The target is a bacterial Hpt protein, or one domain of it, with the sequence: MSDPIKVVIDEDLEDIVPGYLENRRKDIQDLEKSLLDDDFETASILGHRMKGSGAGYGFDQITEIGRDIEIAAKNSNKEGIAVGVTQLKDYLERVEIRYE

The starting design is a 72-residue minibinder: DEDDEGLSPDERILKRMRKEFDELMRIAARLVKHAVKDPEERKRLQEEIVNAYDEFDYLDYLLEEEIKKAKQ

This is the structural model for those sequences.
Amino acid sequence: MSDPIKVVIDEDLEDIVPGYLENRRKDIQDLEKSLLDDDFETASILGHRMKGSGAGYGFDQITEIGRDIEIAAKNSNKEGIAVGVTQLKDYLERVEIRYE
Amino acid sequence: DEDDEGLSPDERILKRMRKEFDELMRIAARLVKHAVKDPEERKRLQEEIVNAYDEFDYLDYLLEEEIKKAKQ
Repeated sequence: MSDPIKVVIDEDLEDIVPGYLENRRKDIQDLEKSLLDDDFETASILGHRMKGSGAGYGFDQITEIGRDIEIAAKNSNKEGIAVGVTQLKDYLERVEIRYE
Repeated sequence: DEDDEGLSPDERILKRMRKEFDELMRIAARLVKHAVKDPEERKRLQEEIVNAYDEFDYLDYLLEEEIKKAKQ
């Protein structure tokens, strides 16, 4: 069993975090499609959104994964995008949230 | 928390805009939680806050691209 990844999020955001995380799961699907279609512009936009929203909510690893995906997409680096997708899947499976 | 050193004036403004947006969304989430009593309306407004982040991040992307073009 994988160790949980613990994160502390502002309690004001508690009720919107589930919807936020569900949208990140949809982003995984969109990123996988962008890889099949060689659609690096879409991947770049999705990476940028994860970078920005990760910082806004306080999910630092989502920010870092988003940054890496955006950089990879701007360099047409499919392997870099795929690595980021794998990291995002793993993070979403392992994250445990405490609200303060 | 990112260092402003090396940022152009427009890049500093963009960074400030991001910071203010994040604060505004936190306030909106608090307001929805405490002022909206109908559970169905509360859920709908919570979804609108999540959607607002996506729309803002797209605007942020477009502005960053325009600022980069202006520096060339």

The site is mostly helical. On the target, an acidic stretch from Asp10 to Asp15 adjoins nonpolar Ile16, while His48 and Arg49 lie near the small residues Gly52, Ser53 and Gly56. The binder's first helix brings Arg26 and Arg30 to the acidic stretch, and its second runs across the rest of the site. All structures here are computed, so read every effect on binding as a prediction rather than a measurement. Each round mutates the working design, the best so far, and is compared with it.

We begin with lysine in place of the binder's Arg26, which forms a salt bridge with target Asp10 and lies against Asp12 and Leu13. Predicted affinity is essentially flat. Lysine keeps the bridge and the Leu13 contact, suggesting that either long, positive side chain serves. The starting design stays.

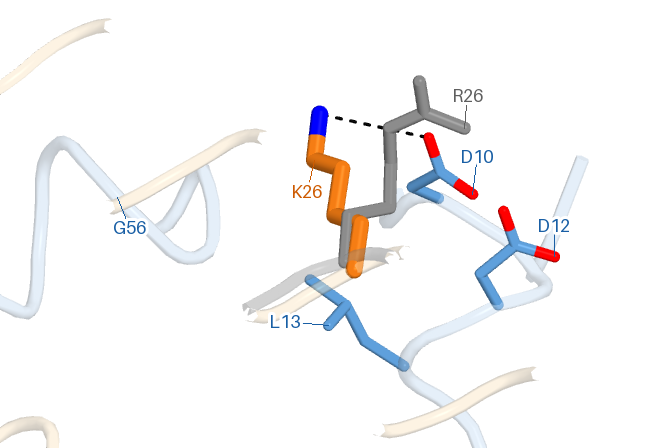
Lysine in place of Arg26 near target Asp10, Asp12, Leu13 and Gly56, with the old side chain gray, the new one orange and target residues blue. The close-ups each come from a single predicted structure, whose polar contacts are dashed; only those that persist from model to model count as bonds in the text.

Round two puts phenylalanine in place of Arg30 and methionine in place of Glu65. The old residues form salt bridges with target Asp12 and Lys74, respectively. Modelled engagement of the target wanes. Phe30 still touches Asp12 but cannot pair with its charge, and Met65 makes no lasting contact. Either lost bridge could matter, and neither mutation is kept.

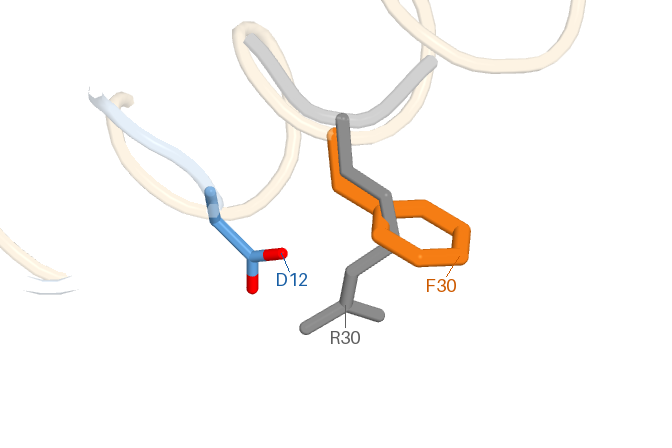
Phenylalanine in place of Arg30, beside target Asp12.

Next come methionine in place of Arg30, the partner of target Asp12, and tryptophan in place of Tyr61, which hydrogen-bonds to target Glu41 and rests on Ile45 and His48. Together they should weaken binding. Trp61 keeps those neighbors but bonds to Ser44 instead, while Met30 touches Asp12 without a salt bridge. Both discarded pairs remove the charge at position 30, which hints that it helps.

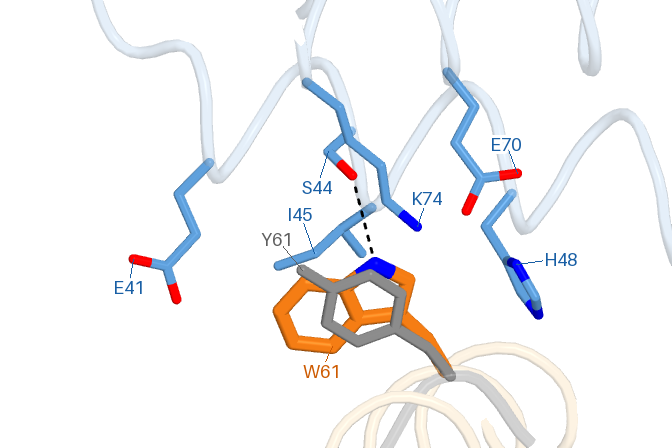
Tryptophan in place of Tyr61, among target Glu41, Ser44, Ile45 and His48.

Round four tries alanine in place of Asp22, which grazes target Gly56, and glycine in place of Ala29, which brushes target Asp12, Leu13 and Ile16. Predicted affinity hardly moves. Both positions remain marginal contacts. The binder's Arg18 leaves Gly52 while its second helix gains some packing, changes that may offset each other. The starting design stands.

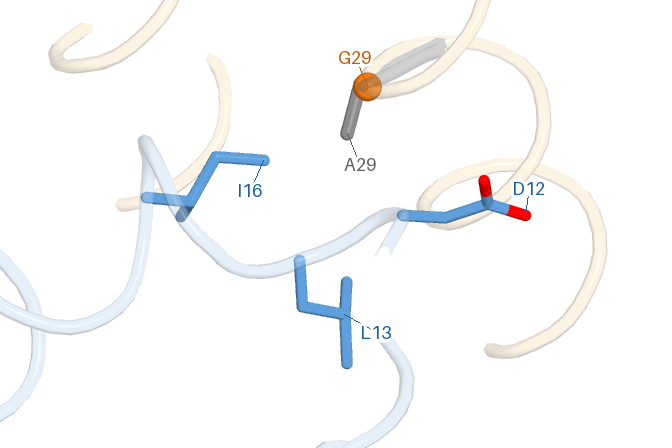
Glycine in place of Ala29, near target Asp12, Leu13 and Ile16.

Now serine goes in place of Gln46, which rests against target Ile16. Computed engagement intensifies. Ser46 keeps that contact, the binder's Ile49 joins it, and the binder's Lys33 reaches target Glu11 and forms a salt bridge with Glu14. The shorter side chain probably lets both helices settle closer, so a mutation can act through other residues. This becomes the working design.

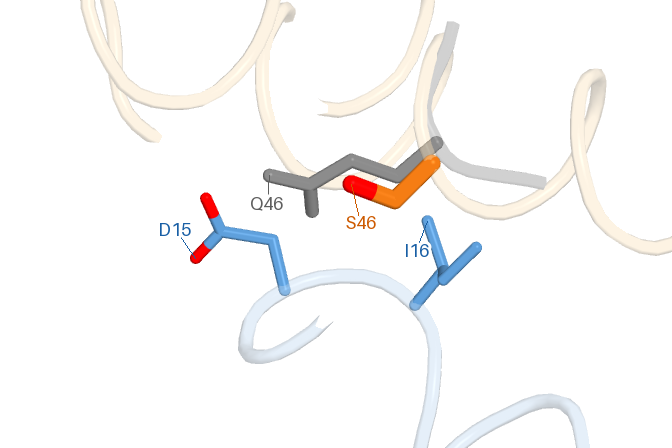
Serine in place of Gln46, beside target Asp15 and Ile16.

Round six combines serine in place of Asp22, at the edge of target Gly56, with glutamate in place of Arg26. In the working design, that arginine pairs with target Asp10, touches Leu13 and bonds to the Gly56 backbone. Binding is expected to be weaker. Ser22 stays peripheral, but Glu26 holds none of these contacts. A negative charge facing an acidic surface is the likely problem, and the pair is dropped.

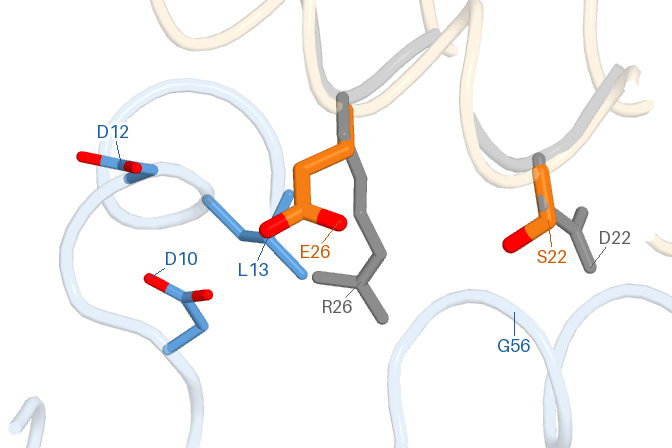
Glutamate in place of Arg26 and serine in place of Asp22, near target Asp10, Leu13 and Gly56.

The next pair is arginine in place of Ala29, now nestled against target Leu13 and Ile16, and serine in place of Glu64, which sits near the like-charged target Glu70. Predicted affinity falls sharply. The variant cannot be placed reliably on the target, so there are no trustworthy contacts to read. Arginine may be too large for alanine's space, though the serine cannot be cleared. Both are discarded.

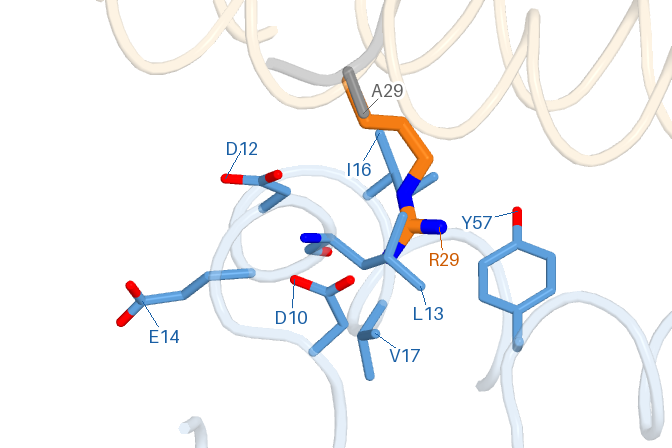
Arginine in place of Ala29, laid onto the earlier design's pose near target Leu13, Ile16 and Tyr57.

Round eight uses leucine in place of Asn51, which skims target Asn23, and arginine in place of Glu65, the partner of target Lys74. Engagement diminishes in the model. Leu51 loses touch, Arg65 pairs with target Glu41, and the binder's Glu64 takes over Lys74. With new salt bridges replacing the old, the contacts do not readily explain the decline. The working design is unchanged.

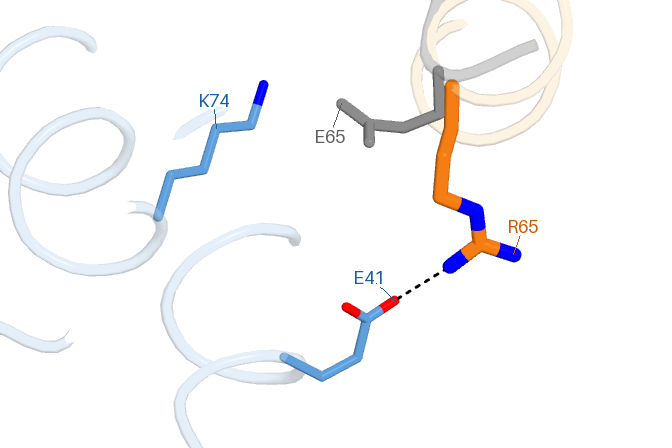
Arginine in place of Glu65, with target Glu41 and Lys74.

We then put tryptophan in place of Tyr58, which lies on target Ile45, and alanine in place of Glu64, near target Glu70. These mutations should loosen binding. Trp58 still meets Ile45 and Ala64 only grazes His48, while the binder's Tyr61 loses packing against Glu41 and Ser44. The larger ring may disturb that neighbor, outweighing any relief of charge repulsion. Neither is retained.

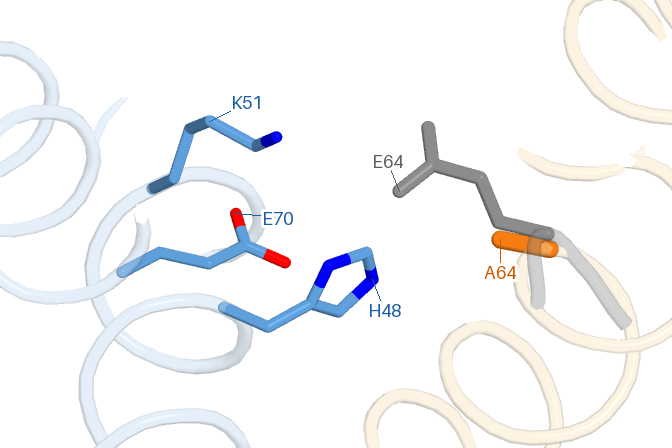
Alanine in place of Glu64, near target His48, Lys51 and Glu70.

Round ten places methionine in place of Arg26, the partner of target Asp10, and aspartate in place of Lys33, which touches target Glu11 and pairs with Glu14. Predicted affinity drops steeply. Met26 preserves packing but loses the salt bridge and backbone bond, and Asp33 brings negative charge close to Asp12 and Asp15. The acidic stretch appears to need positive partners, and both old residues stay.

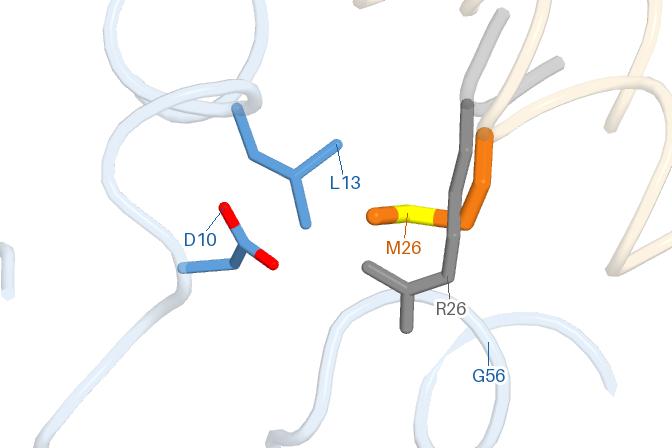
Methionine in place of Arg26, near target Asp10, Leu13 and Gly56.

Next we try methionine in place of Tyr61 and isoleucine in place of Glu65. The tyrosine bonds to target Glu41 and covers Ser44, Ile45 and His48, while the glutamate pairs with target Lys74. Modelled engagement wanes greatly. Met61 retains only Ile45 and His48, and Ile65 has no steady partner. Losing the ring's broad coverage plausibly contributes, though the two effects cannot be separated. The pair is set aside.

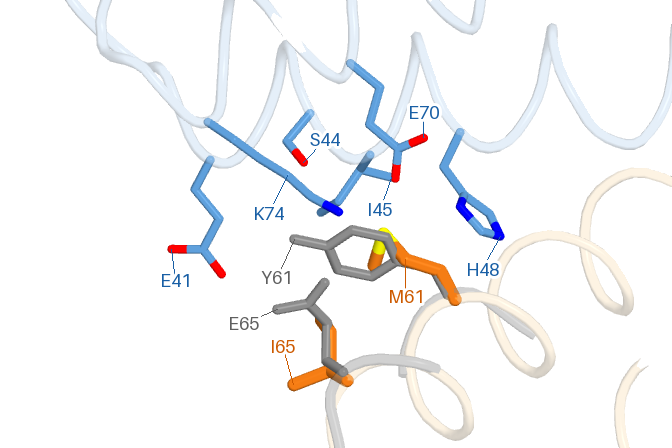
Methionine in place of Tyr61 and isoleucine in place of Glu65, near target Glu41, Ile45, His48 and Lys74.

Round twelve brings phenylalanine in place of Asp57, which lies against target Arg49, and threonine in place of Tyr58, on target Ile45. Binding should be much tighter. Phe57 spreads over Arg49, Gly52 and Ser53, while Thr58 and the backbone of the binder's Asp54 hydrogen-bond to Arg49. Glycine and serine leave room for a flat ring to approach the target helix, which may explain the gain, but the credit belongs to the pair. Both enter the working design.

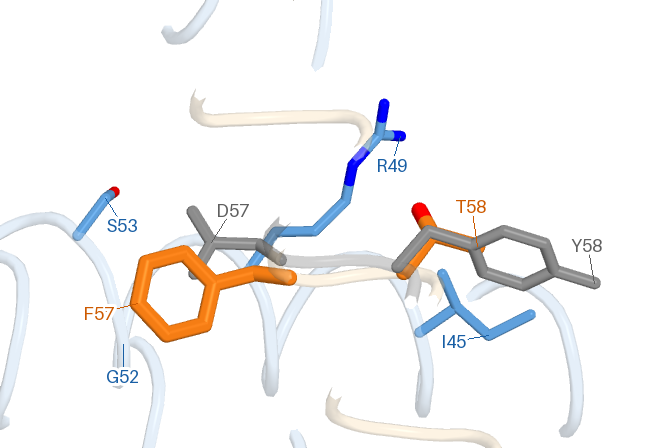
Phenylalanine in place of Asp57 and threonine in place of Tyr58, with target Ile45, Arg49, Gly52 and Ser53.

Now leucine goes in place of Lys68, whose positive charge sits near target Lys74. Predicted affinity stays about level. Leu68 makes no persistent contact, and the repulsion it removes was probably mild at this edge of the site. Lys68 remains.

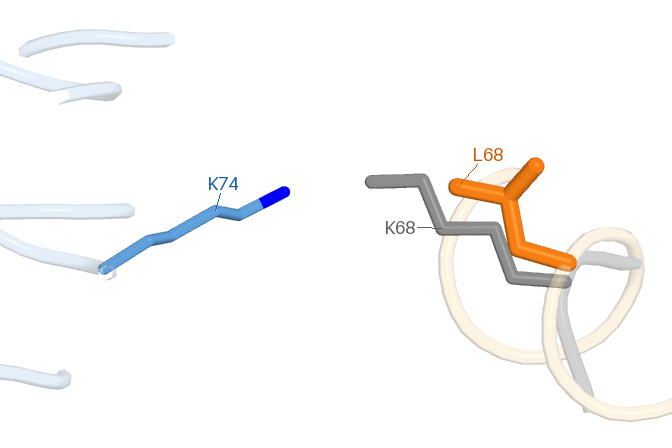
Leucine in place of Lys68, near target Lys74.

Round fourteen has aspartate in place of Ser46, which now bonds to the backbone of target Asp15 and touches Ile16, and glutamine in place of Glu64, near target Glu70. Computed engagement weakens. Asp46 loses the bond and sets its charge beside Asp15, while Gln64 makes only glancing contacts. The binder's Ala29 and Lys33 also lose contacts, as though repulsion were loosening the fit. Neither mutation is adopted.

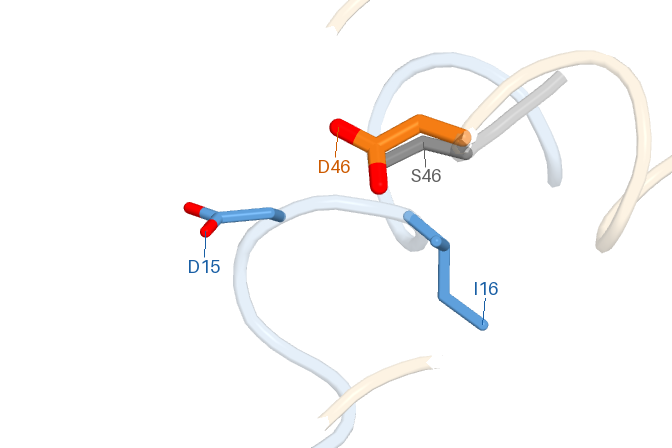
Aspartate in place of Ser46, beside target Asp15 and Ile16.

We next shorten a side chain, with aspartate in place of Glu65, the partner of target Lys74. This should make little difference to binding. Asp65 loses the salt bridge, so that bridge seems dispensable. This points suspicion toward the accompanying mutations at Arg30 and Tyr61 in rounds two and eleven. Glu65 stays.

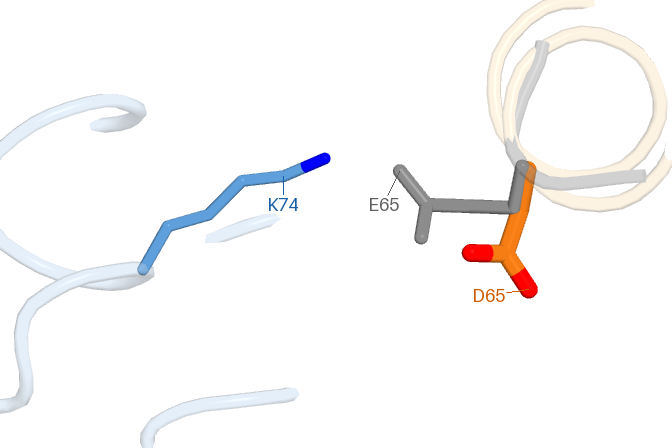
Aspartate in place of Glu65, near target Lys74.

Round sixteen introduces alanine in place of Phe21 and tyrosine in place of Leu62, neither of which has a regular target contact. Predicted affinity rises. Tyr62 rests on target Ile45 and takes over the Glu41 hydrogen bond from the binder's Tyr61. Ala21 stays off the interface, but the binder's Met25 now meets target Ile16 and Tyr57, perhaps because removing the ring lets the first helix shift. Either could help, and both are carried forward.

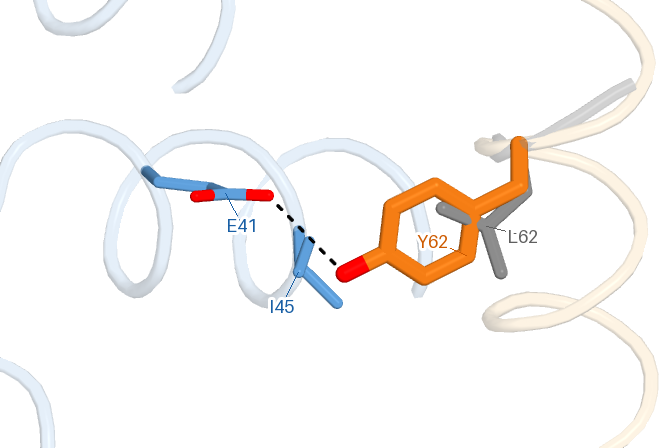
Tyrosine in place of Leu62, with target Glu41 and Ile45.

Then come arginine in place of Tyr53, which covers target Ser53, Gly56 and Tyr57, and serine in place of Asp54, which bonds to target Asn23 and pairs with Arg24 and Arg49. Engagement is predicted to fade. Both new residues only skim the surface, and the binder's Asn51 and Glu55 lose their links to Asn23 and Arg49. Giving up both ring packing and a polar network is the likely cost. The pair is rejected.

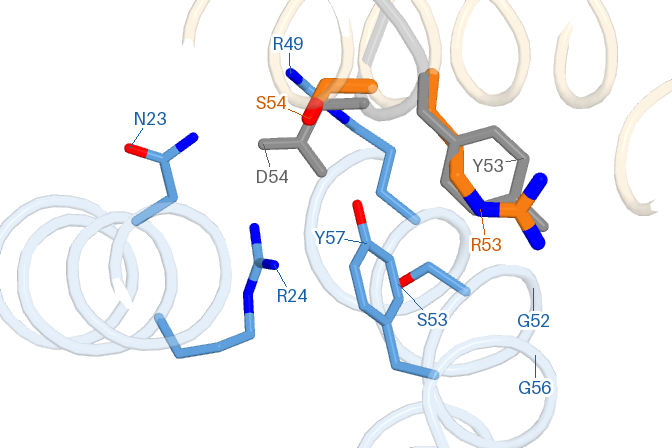
Serine in place of Asp54 and arginine in place of Tyr53, near target Asn23, Arg24, Arg49 and Tyr57.

Round eighteen tests alanine in place of Asp22, on the fringe of target Gly56, and valine in place of Ala29, against target Leu13 and Ile16. Binding should be much the same. Ala22 has no stable contact and Val29 keeps only Ile16. The binder's Lys33 loses its links to Glu11, Asp12 and Glu14, so these may not be essential. The working design holds.

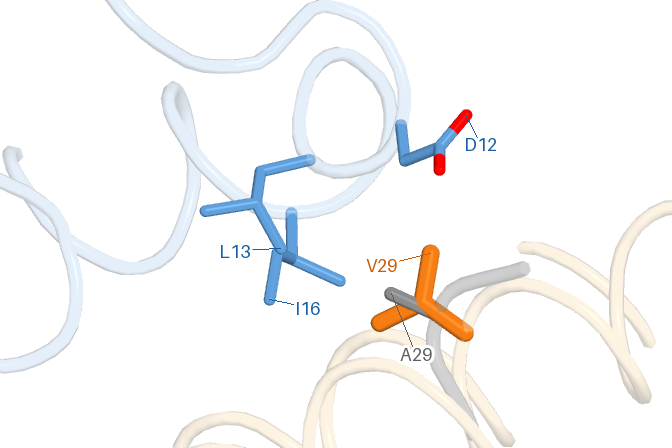
Valine in place of Ala29, near target Asp12, Leu13 and Ile16.

Round nineteen puts isoleucine in place of Val50, which touches target Ile16, Gly19 and Tyr20, and leucine in place of Tyr62, which meets target Glu41 and Ile45. Predicted affinity is about unchanged. Ile50 keeps valine's contacts, Leu62 leaves the interface, and the binder's Tyr61 reclaims Glu41. The tyrosines seem able to substitute for each other there, which cautions against crediting Tyr62 alone for the earlier gain. Neither mutation is kept.

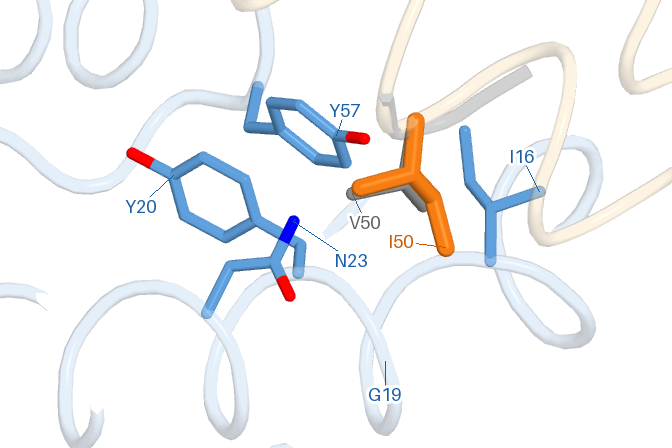
Isoleucine in place of Val50, with target Ile16, Gly19 and Tyr20.

The best design overall comes from round sixteen and carries Ala21, Ser46, Phe57, Thr58 and Tyr62. Its interface is modelled with confidence, and it is predicted to bind far better than the start: DEDDEGLSPDERILKRMRKEADELMRIAARLVKHAVKDPEERKRLSEEIVNAYDEFFTLDYYLEEEIKKAKQ

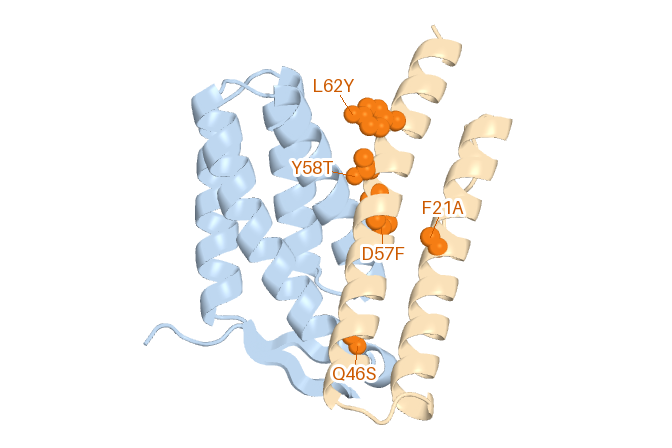
The final complex, with the target pale blue, the binder pale orange and side chains that differ from the start as orange spheres.

Against this target, the predictions favor positive side chains facing the acidic stretch: arginine or lysine at binder position 26 for Asp10, and arginine at 30 for Asp12. Around target Ile16, they favor a small, uncharged serine at 46, a compact residue at 29, and nonpolar packing from Met25, Ile49 and valine or isoleucine at 50.

At the center, they favor binder Tyr53 and Phe57 over the target surface from Gly52 to Tyr57, with binder Asp54 and Thr58 supplying polar partners for target Arg49. Further along, they favor binder Tyr61 across target Ile45 and His48, and a tyrosine at 61 or 62 bonding to Glu41. Most of these preferences rest on paired mutations or modelled contacts, so hold them loosely.

The predictions argue against acidic residues at binder positions 26, 33 and 46, a long side chain at 29, and giving up the rings at 53 or 61. They show little reward for tuning the binder's charges around target Glu70 and Lys74.